The target was the DnaA N-terminal domain-containing protein from Gemmatimonadota.

Target sequence: MTMIPTRWRTLVHDQLESAQRRAQQAERHLADDDGGRALQEAYPAVVAGATIRVWIESPPWQHVMTPEAMHRRVQENLPSLFAALAGMDVQQVLTSPWRTTDARKYVVEARGFIDATAELTAPWLAQK

Starting nanobody, numbered sequentially along the chain like the target: QVQLVESGGGLVQAGDSLRLSCAASGRTSSIYIMAWFRQAPGKEREFVAAINTRAFFTYYADSVRGRFTISKDNAKNTVNLRMNSLKSEDTAIYYCAAYESGFYFPEDLGNAEGYWGQGTQVTVSS

Predicted starting complex, target first:
């Protein structure tokens, strides 16, 4: 049986949509030559997407995880550029000045990651 | 201990925008959820919006969805509530709250111990 409770289906849908909006805002910040703000939008989007991917593997209504275990699983699901950031002082990195050319790689990876997460999530959410 | 200070309230006209800020200080590394509640005179305090500081999930009451945006400013360790298209029914004291427990749904916040600010008044005139 693969039924997903309605409140969890709604939550996942809403958070995926929010992550997509953040990725779009990151692209707009690149267009405005603001690499720092682009990264500040892209990182939360990627973390939200990684969290959803963990839930596909271990649905939270079936598998209770400690906050520490969830954090580790999320880190393991980050795409490669963002995983490298997670090994650093992330708050300091995200608040540093970023050239647009450097930030573009991260924004491109974030958008691809969120798009792929949406594709992965759609059949999972459609299950009845 | 965690201390929360709200700012940005004021008197505005219907249709205007306001931005509320909540600055957190103290032992903030343990905070999972930051939220905004509001209380109008003669009414119970009600949930407005929340952000999970780890997953960056955002949550909104139906009455504010689409008009309000909650965000975290990593540089200032603050949580902001941008309120657009304000209505007279948005008039209330707005409180910032912070929770050390992780929750997936706003209705679960009622059973959790939280830290609270003193509130900031928002008044929306017609």
């Amino acid at each position: 049986m693969t039924m997903i409770p309605t409140r969890w289906r709604t939550l996942v849908h809403d958070q995926l949509e929010s992550a997509q909006r953040r990725a779009q805002q990151a692209e707009r910040h690149l267009a405005d030559d603001d690499g720092g703000r682009a990264l500040q939008e892209a990182y939360p989007a990627v973390v939200a997407g990684a969290t959803i991917r963990v839930w596909i593997e271990s649905p939270p209504w079936q598998h209770v995880m400690t906050p520490e275990a969830m954090h580790r699983r999320v880190q393991e699901n980050l795409p490669s550029l963002f995983a490298a950031l997670a090994g650093m002082d992330v708050q300091q990195v995200l608040t540093s000045p970023w050239r647009t050319t450097d930030a573009r790689k991260y924004v491109v990876e974030a958008r691809g990651f969120i798009d792929a997460t949406a594709e992965l999530t759609a059949p999972w959410l459609a299950q009845k | 201990q965690v201390q929360l200070v709200e700012s940005g309230g004021g008197l505005v006209q219907a249709g205007d925008s306001l931005r509320l800020s909540c600055a957190a200080s103290g032992r903030t590394s343990s905070i999972y959820i930051m939220a905004w509640f509001r209380q109008a005179p003669g009414k119970e305090r009600e949930f407005v919006a929340a952000i999970n500081t780890r997953a960056f999930f955002t949550y909104y009451a139906d009455s504010v969805r689409g008009r309000f945006t909650i965000s975290k400013d990593n540089a200032k360790n603050t949580v902001n509530l941008r309120m657009n298209s304000l209505k007279s029914e948005d008039t209330a004291i707005y409180y910032c709250a912070a929770y050390e427990s992780g929750f997936y749904f706003p209705e679960d916040l009622g059973n959790a111990e939280g830290y609270w600010g003193q509130g900031t008044q928002v008044t929306v005139s017609s």

All structures and outcomes here were predicted by computer, and none was measured in a laboratory.

## Mutant 1: A55L

The CDR2 mutation A55L was expected to enhance affinity. Both alanine and leucine rested against the target's T51, but the longer leucine may have covered more of the threonine's nonpolar surface. Elsewhere, the binder's R65 gained a salt bridge to the target's D14. This mutant became the working design.

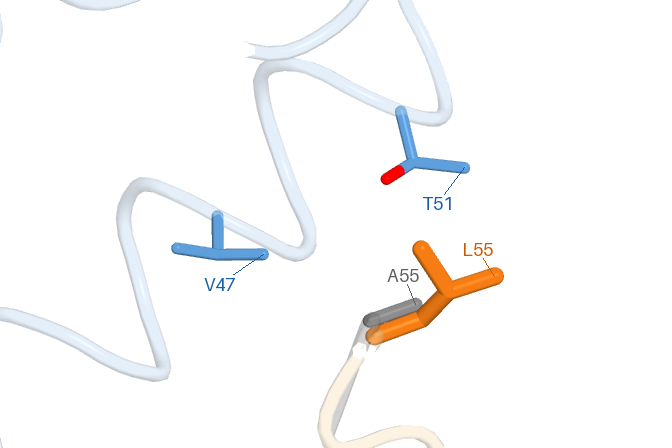
A55L near the target's V47 and T51, with the old side chain in gray, the new one in orange and target residues in blue. The close-ups each come from a single predicted structure, whose polar contacts are dashed; the text counts only contacts that most of the models share.

## Mutant 2: Y59R+Y104T

With Y59R+Y104T, predicted affinity was far lower. In CDR2, tyrosine 59 had leaned on the target's L11, which arginine only grazed. In CDR3, threonine 104 kept the target's W8 and reached L11 but gave up W55, and the binder's L55 left the target's T51. Either lost ring could have left hydrophobic surface poorly covered, and neither mutation was kept.

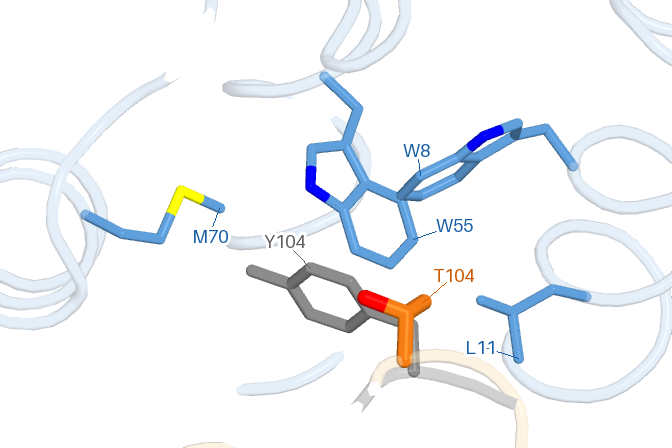
Y104T beside the target's W8, L11, W55 and M70.

## Mutant 3: F105W

F105W sent computed binding down. Tryptophan met the same target residues as this CDR3 phenylalanine: R7, W8 and L11. The binder's framework residue N74, however, lost contact with the target's Q91. The bulkier ring may have nudged the nanobody out of position, and F105 stayed.

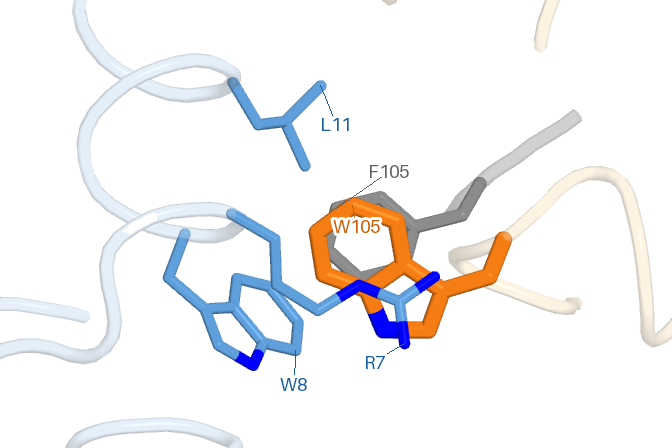
F105W with the target's R7, W8 and L11.

## Mutant 4: F56W+F57W

Predicted affinity was much lower for F56W+F57W, both in CDR2. Tryptophan 56 added the target's Y43 to P44 and V47, while tryptophan 57 retained L11, Q15, A48, T51 and W55. The neighboring binder residue L55 came away from the target's T51, suggesting that the enlarged rings crowded the loop. The pair was discarded.

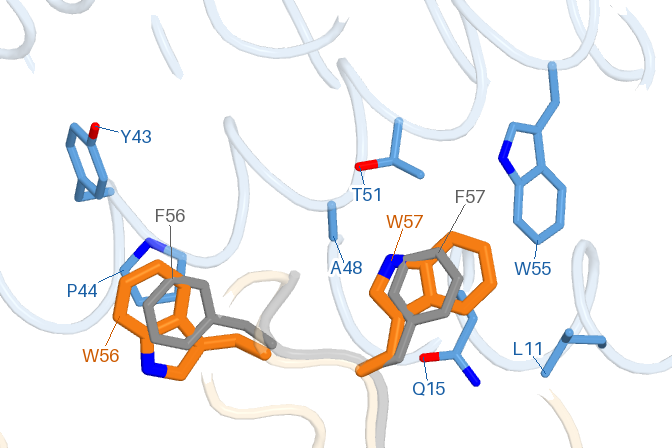
F56W and F57W among the target's L11, Q15, Y43, P44, A48, T51 and W55.

## Mutant 5: Y59V+D108Y

Y59V+D108Y was expected to reduce affinity sharply. The binder's Y59 had lain against the target's L11, and D108 in CDR3 had brushed the target's R7. The mutant could not be placed reliably on the target, so its contacts offered no explanation. It had lost both a ring beside a leucine and a negative charge near an arginine, and it was set aside.

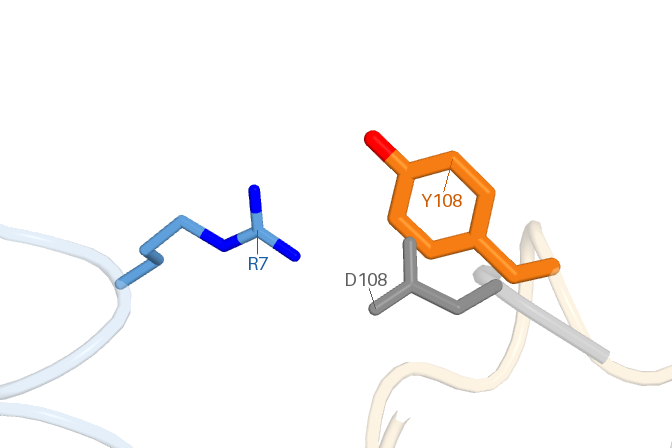
D108Y near the target's R7, with the mutant overlaid on the earlier design's pose.

## Mutant 6: F56L+Y59F

Computed binding went down steeply with F56L+Y59F. Leucine 56 held the target's P44 and picked up Y43 but lost V47. Phenylalanine 59 still touched the target's L11, without tyrosine's hydroxyl. The binder gained a salt bridge from D108 to the target's R7 and lost the one from R65 to the target's D14. These exchanges did not clearly account for so large a drop, and the working design stood.

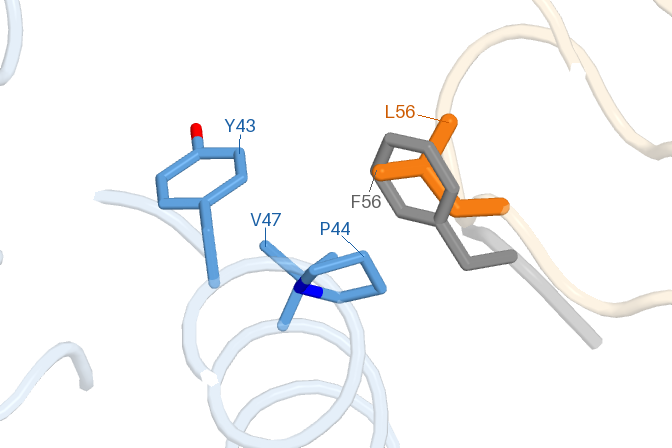
F56L against the target's Y43, P44 and V47.

## Mutant 7: G102E

Predicted affinity was higher with G102E in CDR3. Glycine had made no consistent contact, and glutamate only skimmed the target's P67, too little to explain the gain. Replacing a flexible glycine may have steadied the loop. The mutation joined A55L in the working design.

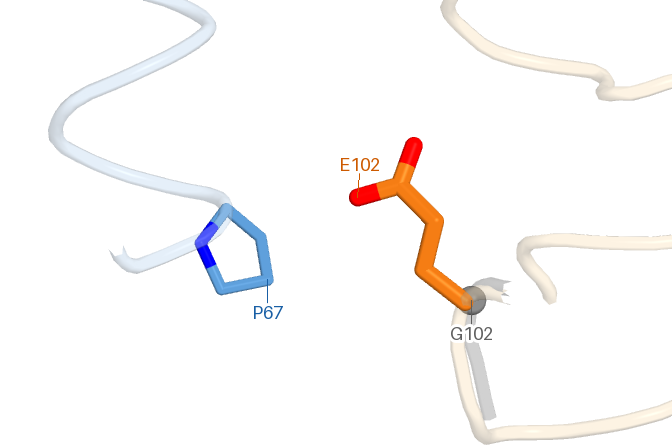
G102E near the target's P67.

## Mutant 8: F57M+E102R

F57M+E102R was expected to reduce affinity greatly. Methionine preserved phenylalanine's contacts with the target's Q15, A48, T51 and W55. Arginine 102 settled against the target's P67 and hydrogen-bonded to the backbone of its M65. The binder's D108 also formed a salt bridge with the target's R7, while L55 lost the target's T51. The added bonds may not have offset trading a rigid ring for a flexible chain, though the charge reversal could also have hurt. Both mutations were dropped.

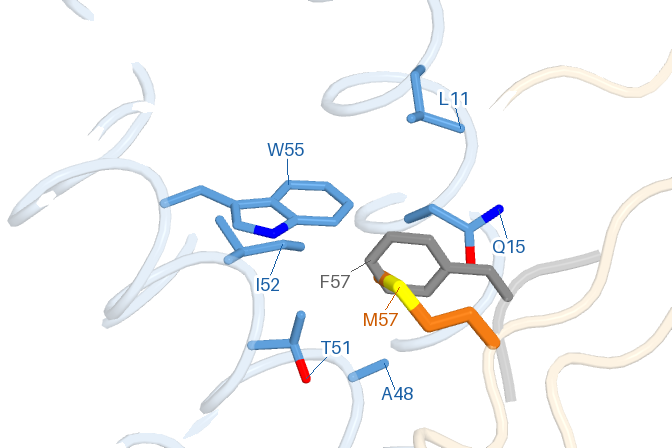
F57M surrounded by the target's L11, Q15, A48, T51, I52 and W55.

## Mutant 9: L55D

For L55D, predicted affinity was lower. Aspartate still sat on the target's T51, and the binder's F57 even gained the target's I52. A charged group is costly to pull out of water, which probably made it a poorer fit here than leucine. L55 was retained.

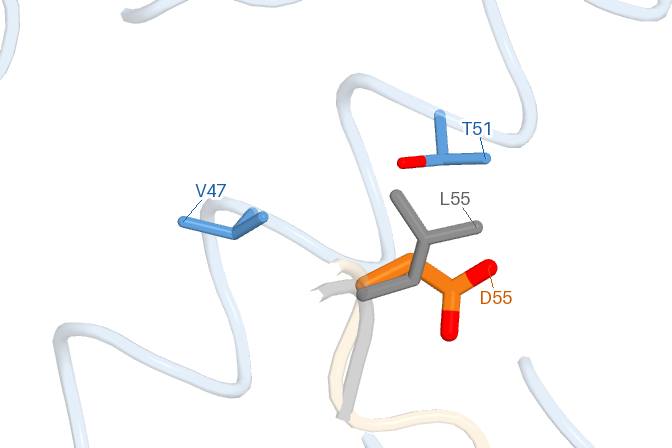
L55D beside the target's V47 and T51.

## Mutant 10: T58N

The CDR2 mutation T58N drove computed binding far down. The backbone hydrogen bond to the target's Q15 persisted, so the contacts left the loss unexplained. Threonine's branched side chain favors an extended backbone and may have supported the loop better than asparagine. The working design kept T58.

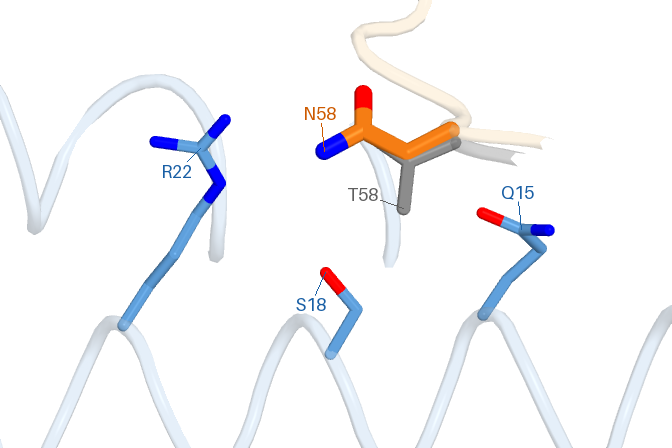
T58N near the target's Q15, S18 and R22.

## Mutant 11: Y104F+G110E

With Y104F+G110E, both in CDR3, computed binding went up. Phenylalanine kept tyrosine's contacts with the target's W8 and W55 and added M70, while neither glycine nor glutamate at 110 engaged the target steadily. Shedding the hydroxyl plausibly suited this hydrophobic patch, but an indirect effect of G110E could not be excluded. Both entered the working design, in which the binder's E102 now hydrogen-bonded to the target's H71.

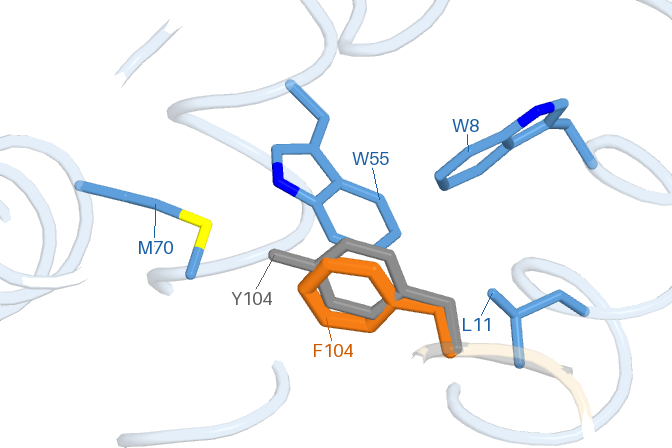
Y104F with the target's W8, L11, W55 and M70.

## Mutant 12: F57R

F57R left predicted affinity far lower. Arginine held on to the target's Q15 and W55 but lost A48 and T51. The binder's L55 shifted from the target's T51 to V47 and V74, A75 left the target's T95, and E102 lost its hydrogen bond to the target's H71. A salt bridge from the binder's R65 to the target's D14 reappeared. A charge in this largely nonpolar site seemed to unsettle the wider interface, and F57 remained.

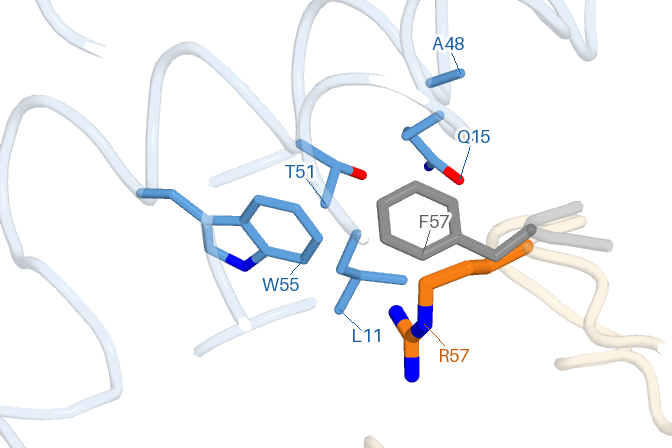
F57R amid the target's L11, Q15, A48, T51 and W55.

## Mutant 13: F104Y+F105L

The combination F104Y+F105L was expected to reduce affinity. Tyrosine 104 kept the target's W8 and W55 but lost M70, and leucine 105 kept the target's R7 and W8 but lost L11. Thinner hydrophobic packing at either position could have been responsible. Both phenylalanines stayed.

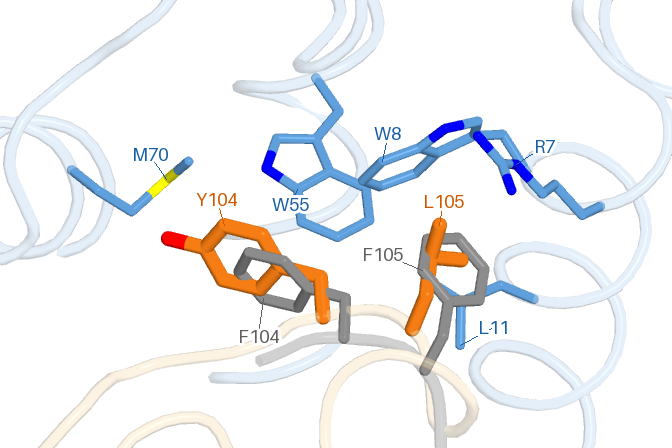
F104Y and F105L beside the target's R7, W8, L11, W55 and M70.

## Mutant 14: Y32T

Computed binding went down after Y32T in CDR1. Tyrosine had rested on the target's P67 and H71, whereas the shorter threonine found no lasting partner. The binder's R54 and L55 also lost the target's H71, and A75 lost the target's T95. The ring appeared to brace this side of the interface, and Y32 was kept.

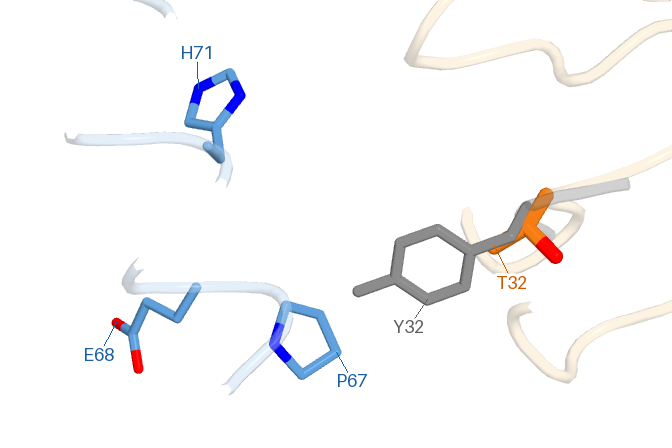
Y32T near the target's P67, E68 and H71.

## Mutant 15: F57I+F105L

Predicted affinity was lower for F57I+F105L. Isoleucine 57 matched phenylalanine's contacts, but leucine 105 lost the target's R7 and L11, retaining only W8. The binder's L55, A75 and F104 lost the target's T51, T95 and W55, respectively. In exchange, L55 reached the target's V74, E102 met its P67, and R65 paired with its D14. The smaller side chains perhaps let the binder slide, and neither was adopted.

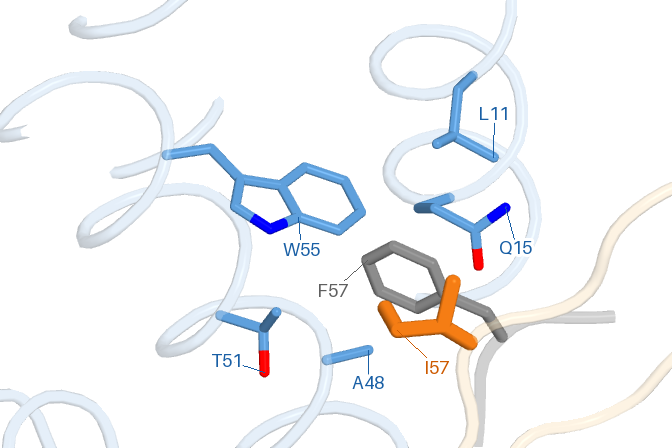
F57I among the target's L11, Q15, A48, T51 and W55.

## Mutant 16: E102Y+F104Y

E102Y+F104Y was expected to reduce affinity. Glutamate 102 had both touched and hydrogen-bonded to the target's H71, while tyrosine lay on the target's P67 instead. Tyrosine 104 again missed the target's M70, and the binder's L55 lost the target's H71. Either mutation could have loosened this region, and the working design was unchanged.

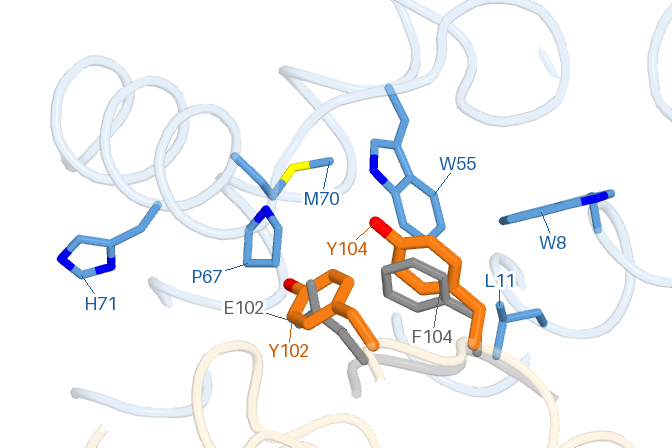
E102Y and F104Y with the target's W8, L11, W55, P67, M70 and H71.

## What the predictions favored

The best design was mutant 11, carrying A55L+G102E+Y104F+G110E. Its predicted affinity was far higher than the starting nanobody's, and its interface was modelled with confidence.

Final sequence: QVQLVESGGGLVQAGDSLRLSCAASGRTSSIYIMAWFRQAPGKEREFVAAINTRLFFTYYADSVRGRFTISKDNAKNTVNLRMNSLKSEDTAIYYCAAYESEFFFPEDLENAEGYWGQGTQVTVSS

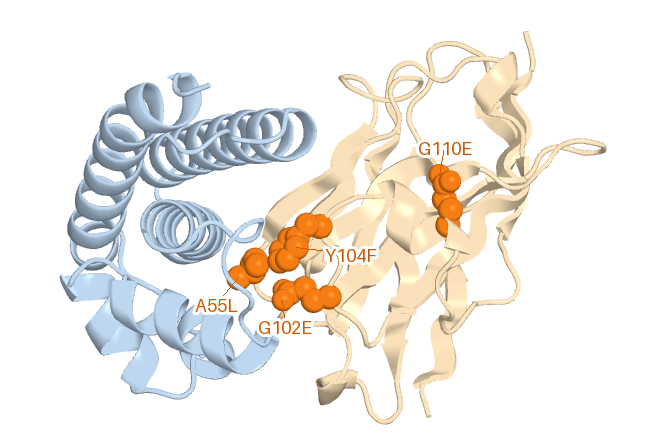
The final complex, with the target in pale blue, the binder in pale orange and side chains that differ from the start as orange spheres.

On this helical surface, the predictions favored well-fitted nonpolar side chains. In CDR2, that meant leucine at 55 against the target's T51 and H71, phenylalanine at 56 on Y43, P44 and V47, and phenylalanine at 57 among Q15, A48, T51 and W55. In CDR3, it meant phenylalanine at 104 on the target's W8, W55 and M70, and at 105 on R7, W8 and L11. The preferences at binder positions 56 and 104, like those for Y59 and E110, rested only on paired mutations.

Around that core, the favored binder had Y32 on the target's P67 and H71, Y59 on its L11, and E102 hydrogen-bonded to its H71. Threonine was preferred to asparagine at 58, whose backbone bonded to the target's Q15. The framework residues N74 and A75 met the target's Q91 and T95 but were never varied.

The predictions argued against aspartate at binder position 55, arginine at 57, tryptophan at 105 and a short side chain at 32. Every mutant that replaced the binder's F56, F57, Y59 or F105 had lower computed binding, even when it retained similar contacts or gained a salt bridge.